A tyrosine, set in a patch of beta strands alongside several glutamates, marks the site on this target, a bacterial cytoplasmic protein. The binder is a nanobody. Every structure and binding outcome here is a computational prediction, not a measurement.

Target: MRPLRTFALGLLSTTLWLLVGEPTNAQDPVRLAPKNIKVVLENNRVRVYEVRIKPGEKIPMHSHPPHLTYSLSTARGKYSSPDGETAIGEAKPGEVFWSEAITHASENVGTTEIFALVVELKEPPKKKSK

Starting nanobody: QVQLQESGGGLVQAGGSLRLSCAASGHTFRWYNFGWFRQAPGKEREFVGAISASGSGTSYADSVKDRFTISRDNAKNTVYLEMNNLKPEDTAVYYCAARFRTISRYIEPEAYNYWGQGTQVTVSS

Structure prediction before any mutation:
Amino acid sequence: MRPLRTFALGLLSTTLWLLVGEPTNAQDPVRLAPKNIKVVLENNRVRVYEVRIKPGEKIPMHSHPPHLTYSLSTARGKYSSPDGETAIGEAKPGEVFWSEAITHASENVGTTEIFALVVELKEPPKKKSK
Amino acid sequence: QVQLQESGGGLVQAGGSLRLSCAASGHTFRWYNFGWFRQAPGKEREFVGAISASGSGTSYADSVKDRFTISRDNAKNTVYLEMNNLKPEDTAVYYCAARFRTISRYIEPEAYNYWGQGTQVTVSS
């Protein structure tokens, strides 16, 4: 009778196939905070989404292109830059804000849900080839 | 979280010029929209002009348009109000004010969270 031992001397050459995909925008707020953000319109000029942030909730560091914010709520947000500087932003329903491109984290430090509509500007489409 | 200090006020004859400065504290200067307001005796505080956080957007009250210029220097954390062709009706205490981001109601004093102490401008005839 031959022994039934399966030998384990083989080096398992595991070729680890790392899927190196296209660089993703890890700072895209829609990807980072899908529970807080609902895209409602997108074309080649703008991306428009609703944002809802409960009291005490945080959105981690993320980036916006130039954008407009229409506040649908009373809001009190704390915004943090990558170098740790902070600012408080307050809003009432119906207020409109303009911001240049920015990278920040945000936190609802108020007592009510932040609710806003964000309109992100896209780069103009490239001209078609000559 | 920002402190503001105006300077450069004084007495000037009609037709003269002054430059006001508003020194701002902190490293978040670049995030703030700034406004200039003024208050004459017996009158309400009124909008003079505003400058966006980027510095590319400026707005002025009709009464000062083409005579006053707002600028900002991010390296010095300072906002300026250059006032030319001054008139006796420009006599007032001038206030610098700041708010995080540019807001649609930027002409309203209530939109601003931080205020300086004011600097007196007196224009004699």

Residues are numbered sequentially along each chain, not by an antibody scheme. Each design mutates the reference, the best binder so far, which is initially the starting nanobody.

## Design 1: position 100

Problem: After mutating phenylalanine 100 to aspartate in CDR3, the third binding loop, how does predicted binding compare with the reference?

Solution: It is worse, and the mutation is dropped. Phe100 rests against the target's Tyr79, Ala87, Ile88 and Gly89. The variant cannot be placed reliably, but a short, charged side chain probably suits this largely nonpolar patch poorly.

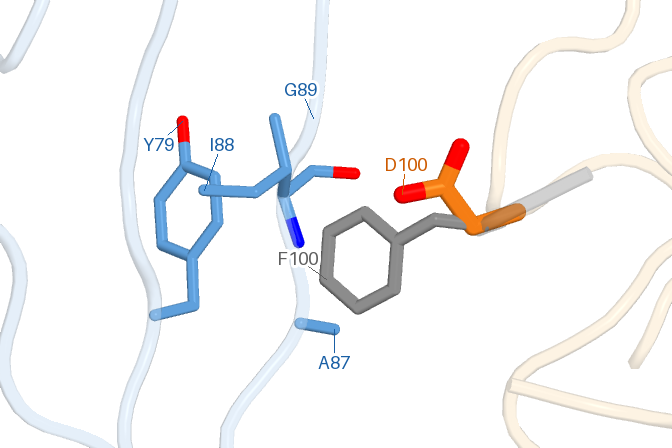
Phenylalanine 100 to aspartate near target Tyr79, Ala87, Ile88 and Gly89, with the old side chain gray, the new one orange and target residues blue. Each close-up shows one of several predicted models, with close polar atoms joined by dashes; the text goes by what most predictions agree on, which may be fewer bonds.

## Design 2: position 103

Problem: With isoleucine 103 to glycine in CDR3, would the modelled complex be more or less stable?

Solution: Far more stable, so this becomes the reference. Ile103 lies against the target's Glu95 and Phe97, which glycine only grazes. The binder's Arg101 now reaches Phe97 and its Arg105 reaches Lys92, although its Arg30 loses a salt bridge to Glu85. Removing bulk may let the loop settle closer.

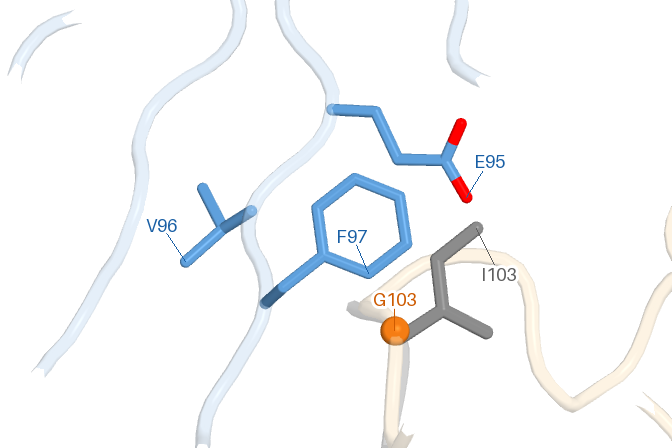
Isoleucine 103 to glycine, beside target Glu95, Val96 and Phe97.

## Design 3: position 104

Problem: Does serine 104 to glutamate in CDR3 weaken the predicted interaction?

Solution: Yes, greatly, and serine stays. Ser104 hydrogen-bonds to the backbone of the target's Val96 through both backbone and side chain. The variant's placement is uncertain, but a longer, charged residue probably cannot reproduce that close fit.

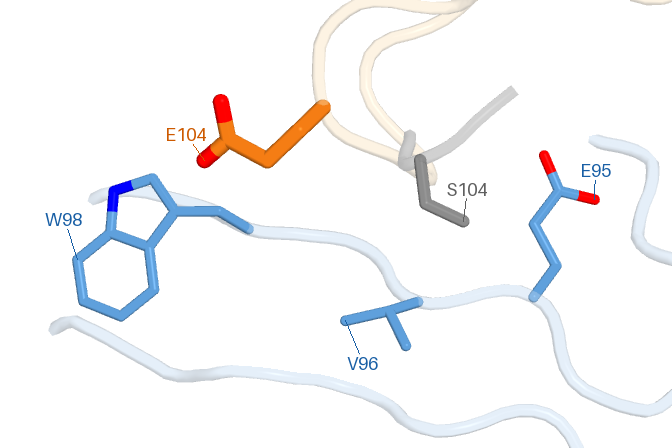
Serine 104 to glutamate, laid onto the earlier design's pose, near target Glu95, Val96 and Trp98.

## Design 4: position 99

Problem: Following arginine 99 to glycine in CDR3, does the binder's computed binding improve or decline?

Solution: It improves, giving a new reference. Arg99 forms a salt bridge with the target's Glu95, bonds to the Glu90 backbone and touches Phe97; glycine makes no lasting contact. The binder's Arg101 gains a hydrogen bond to Tyr79, but its Thr102 and Ser104 lose their backbone pairing with the target. These contacts do not readily explain the gain.

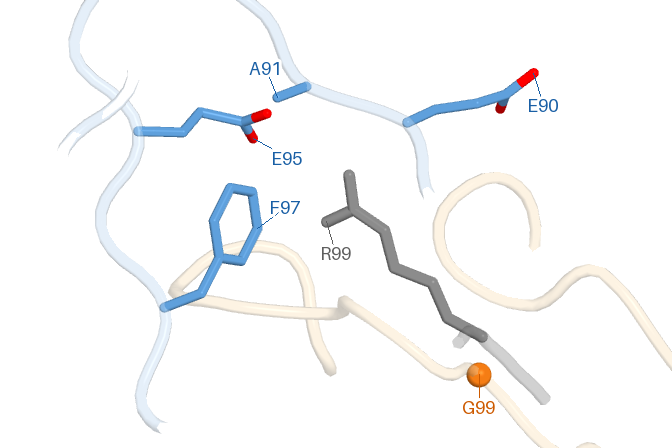
Arginine 99 to glycine, near target Glu90, Glu95 and Phe97.

## Design 5: positions 33, 99 and 100

Problem: If asparagine 33 to glutamine in CDR1 joined glycine 99 to arginine and phenylalanine 100 to tyrosine, how would predicted stability change?

Solution: It rises, and all three mutations carry forward. Tyr100 keeps a ring against the target's Tyr79 and Ile102 and adds a hydrogen bond to its His104. Arg99 regains the Glu95 salt bridge, and the binder's Thr102 and Ser104 pair again with the target's Trp98 and Val96. Neither residue at position 33 makes steady contact. No single mutation can be credited.

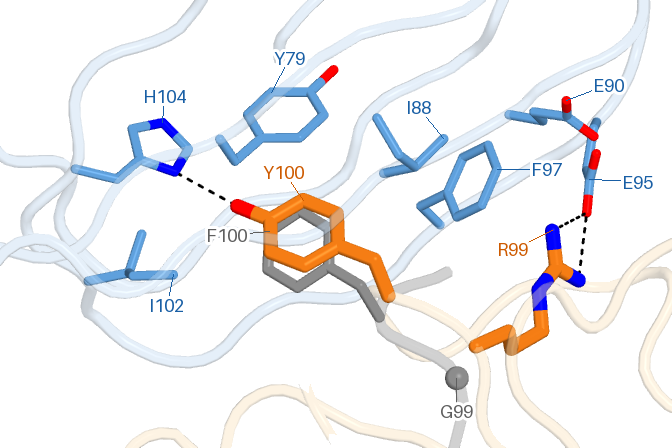
Phenylalanine 100 to tyrosine and glycine 99 to arginine, with target Tyr79, Glu95, Ile102 and His104.

## Design 6: position 100

Problem: Is tyrosine 100 to serine expected to loosen the interaction?

Solution: Yes, so the reference stands. Serine bonds to the backbone of the target's Ile88 but gives up the packing on Tyr79, Gly89 and Ile102 and the bond to His104. A hydroxyl alone apparently cannot replace the ring.

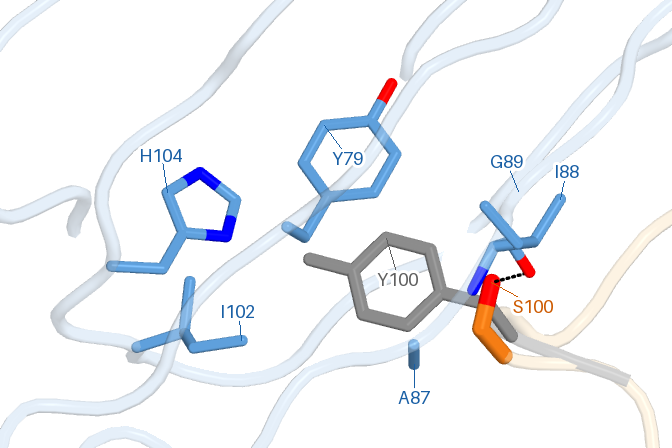
Tyrosine 100 to serine, with target Tyr79, Ile88, Ile102 and His104.

## Design 7: positions 99, 100 and 114

Problem: With arginine 99 to serine, tyrosine 100 to phenylalanine and tyrosine 114 to histidine, all in CDR3, how does predicted binding compare?

Solution: It is worse than the reference, which remains. Phe100 still touches the target's Tyr79 but lacks the hydroxyl that bonds to His104. Ser99 loses the Glu95 salt bridge, and His114 loses tyrosine's bond to the target's Ile88 backbone. Any of these losses could contribute.

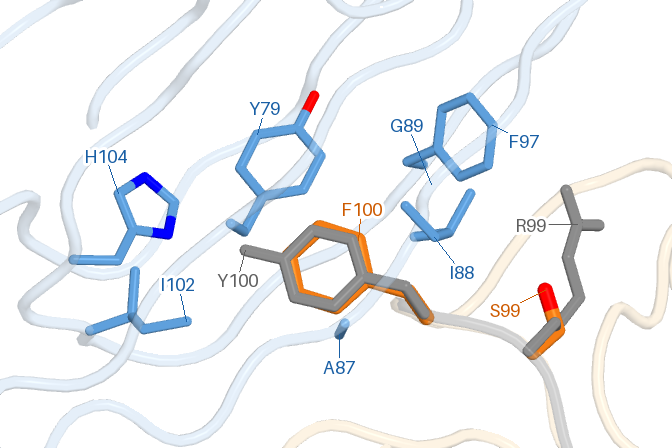
Tyrosine 100 to phenylalanine and arginine 99 to serine, with target Tyr79, Phe97 and His104.

## Design 8: position 99

Problem: Would arginine 99 to lysine make the modelled complex more or less stable?

Solution: It is about equally stable, and arginine is retained. Lysine keeps the salt bridge to the target's Glu95, suggesting that either long, positive side chain serves. The binder's Arg105 loses its backbone bond to Glu95 at little apparent cost.

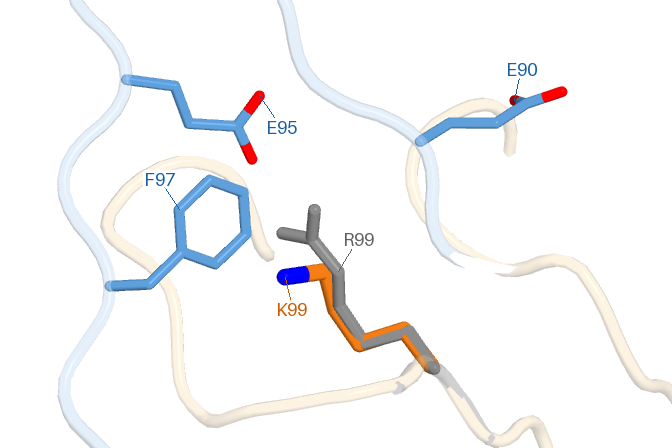
Arginine 99 to lysine, near target Glu90, Glu95 and Phe97.

## Design 9: positions 26, 28 and 105

Problem: Do glycine 26 to histidine and threonine 28 to phenylalanine in CDR1, with arginine 105 to serine in CDR3, weaken computed binding?

Solution: Yes, sharply, and none is kept. His26 gains a bond to the target's Thr86 backbone. Phe28 gives up threonine's bond to Glu85 and lies on the target's Ser80 and Ser81, perhaps displacing the binder's Trp31, which leaves those serines and Tyr79. Ser105 still hydrogen-bonds to Glu95 but cannot form arginine's salt bridge.

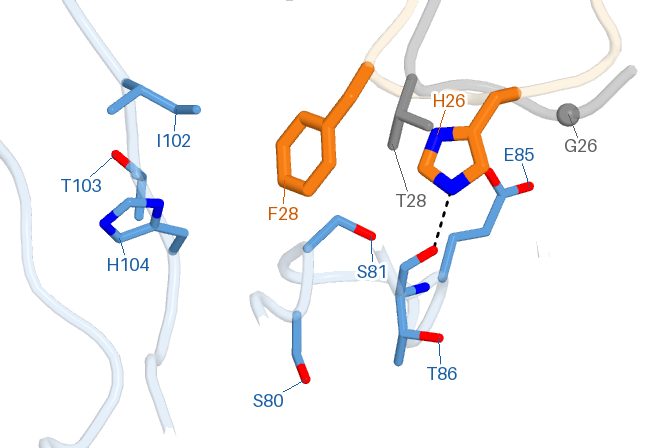
Threonine 28 to phenylalanine and glycine 26 to histidine, with target Ser80, Ser81, Glu85 and Thr86.

## Design 10: positions 103, 105 and 114

Problem: After glycine 103 to asparagine, arginine 105 to lysine and tyrosine 114 to proline, how does the binder fare in predicted binding?

Solution: Far worse, leaving the reference unchanged. Asn103 bonds to the target's Val96 backbone, while the binder's Ser104 loses its bonds there. Lys105 touches Glu95 without a salt bridge, and Pro114 loses the bond to Ile88. The loop may be pushed off its strand pairing, though no one mutation can be blamed.

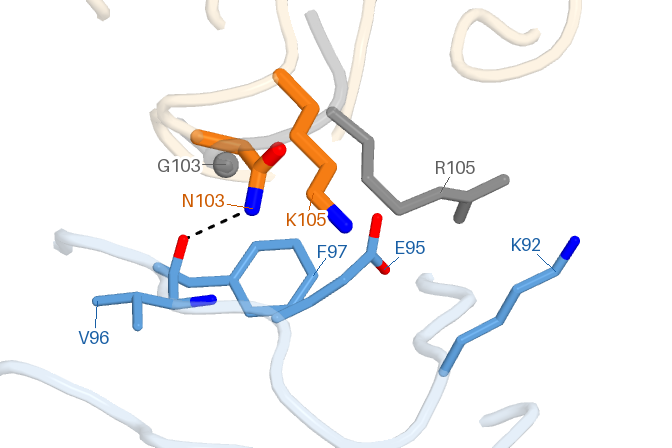
Arginine 105 to lysine and glycine 103 to asparagine, with target Lys92, Glu95, Val96 and Phe97.

## Design 11: position 100

Problem: If tyrosine 100 to glutamine went into the binder, would the complex be expected to gain or lose stability?

Solution: It loses a great deal, so tyrosine stays. Glutamine touches the target's Tyr79 and Ala87 but misses Gly89, Ile102 and His104. Together with aspartate and serine, it suggests that this patch prefers a broad aromatic surface.

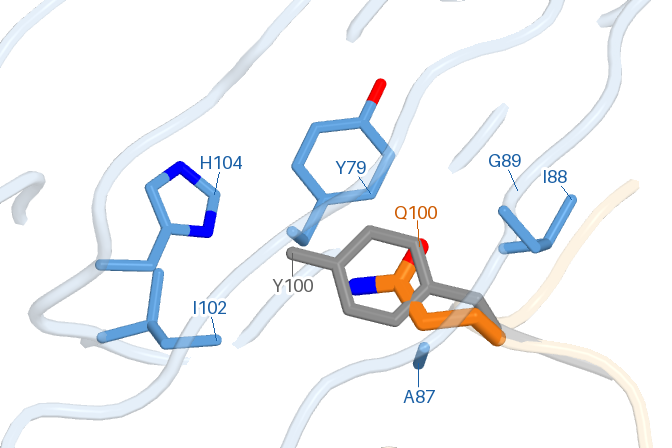
Tyrosine 100 to glutamine, with target Tyr79, Ala87, Ile102 and His104.

## Design 12: positions 26, 28 and 99

Problem: Do glycine 26 to lysine, threonine 28 to proline and arginine 99 to phenylalanine weaken the modelled interaction?

Solution: Yes, severely, and the set is discarded. Lys26, like glycine, only brushes the target's Glu85, and Pro28 cannot hydrogen-bond to it as threonine does. The binder's His27 loses its bond to Asp83. Phe99 trades the Glu95 salt bridge for contact with Phe97. The loss could arise in either loop.

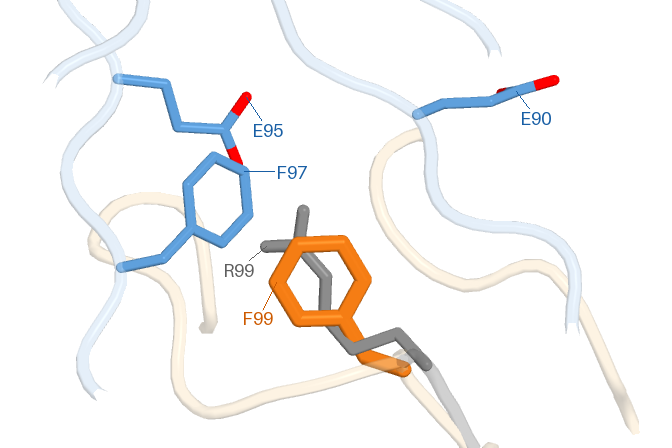
Arginine 99 to phenylalanine, near target Glu90, Glu95 and Phe97.

## Design 13: position 102

Problem: Following threonine 102 to tyrosine in CDR3, how does computed binding compare with the reference?

Solution: It is worse, and threonine remains. Both residues pair with the target's Trp98 through the backbone, so the contacts leave the decline unexplained. Threonine's general preference for strand geometry may matter.

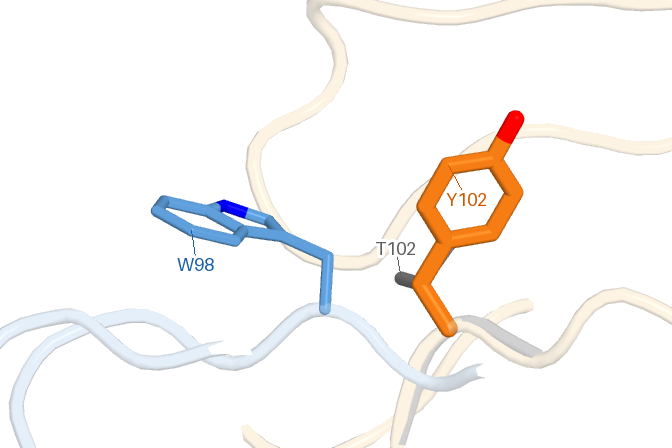
Threonine 102 to tyrosine, beside target Trp98.

## Design 14: position 103

Problem: Would glycine 103 to isoleucine leave the predicted complex more or less stable?

Solution: Far less stable, so glycine stays. Isoleucine presses on the target's Phe97, while the binder's Arg99 loses its Glu95 salt bridge and its Arg105 loses contact with Lys92. This mirrors design 2 and supports the idea that bulk here obstructs neighboring residues.

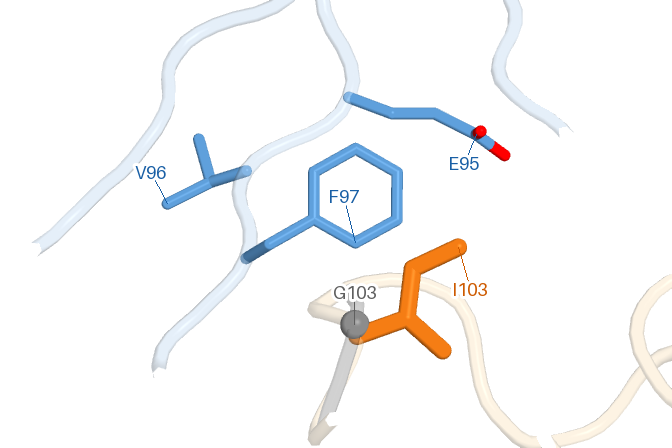
Glycine 103 to isoleucine, beside target Glu95, Val96 and Phe97.

## Design 15: positions 53, 103 and 108

Problem: Does alanine 53 to proline in CDR2, with glycine 103 to isoleucine and glutamate 108 to lysine in CDR3, weaken predicted binding?

Solution: Yes, greatly, and none carries forward. Positions 53 and 108 make no steady contact before or after. Ile103 meets the target's Glu95 and Phe97, and the binder's Arg99 again loses its salt bridge. Given design 14, isoleucine is probably enough to explain the result.

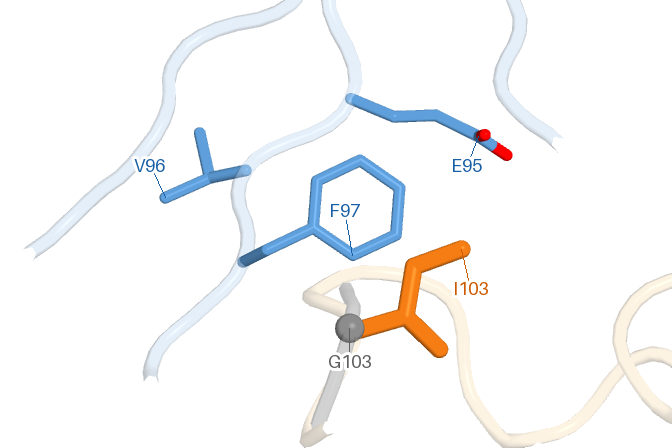
Glycine 103 to isoleucine in the combined variant, with target Glu95, Val96 and Phe97.

## The resulting binder

Design 5 is the best overall, with a confidently modelled interface and far better predicted binding than the start. Its net mutations are asparagine 33 to glutamine, phenylalanine 100 to tyrosine and isoleucine 103 to glycine.

Final nanobody: QVQLQESGGGLVQAGGSLRLSCAASGHTFRWYQFGWFRQAPGKEREFVGAISASGSGTSYADSVKDRFTISRDNAKNTVYLEMNNLKPEDTAVYYCAARYRTGSRYIEPEAYNYWGQGTQVTVSS

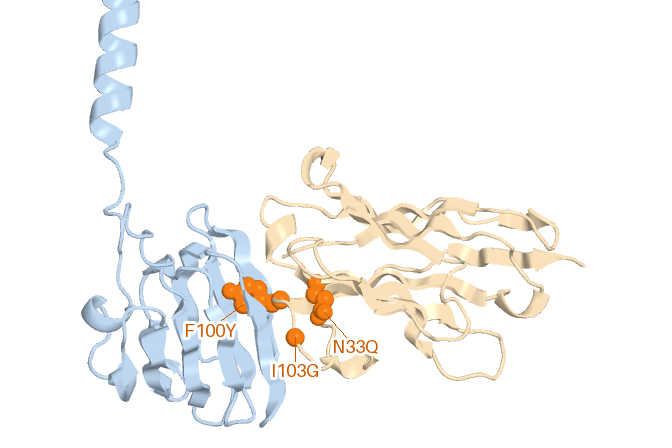
The whole final complex, with the target pale blue, the binder pale orange and side chains that differ from the start as orange spheres.

## What the target wants

The predictions favor an aromatic ring at binder position 100, with tyrosine covering the target's Tyr79 and reaching its His104. They also favor glycine at 103, between Thr102 and Ser104, whose backbones pair with the target's Trp98 and Val96.

Near the target's Glu95, the best model places arginines at binder positions 99 and 105. Lysine also serves at 99, and glycine's earlier success there suggests that this charge is not essential. The binder's Trp31 covers the target's Tyr79 to Ser81, while its His27, Thr28 and Tyr114 bond to Asp83, Glu85 and Ile88, respectively; none is tested alone.

The predictions argue against nonaromatic polar residues at binder position 100, tyrosine at 102, bulk at 103 and glutamate at 104.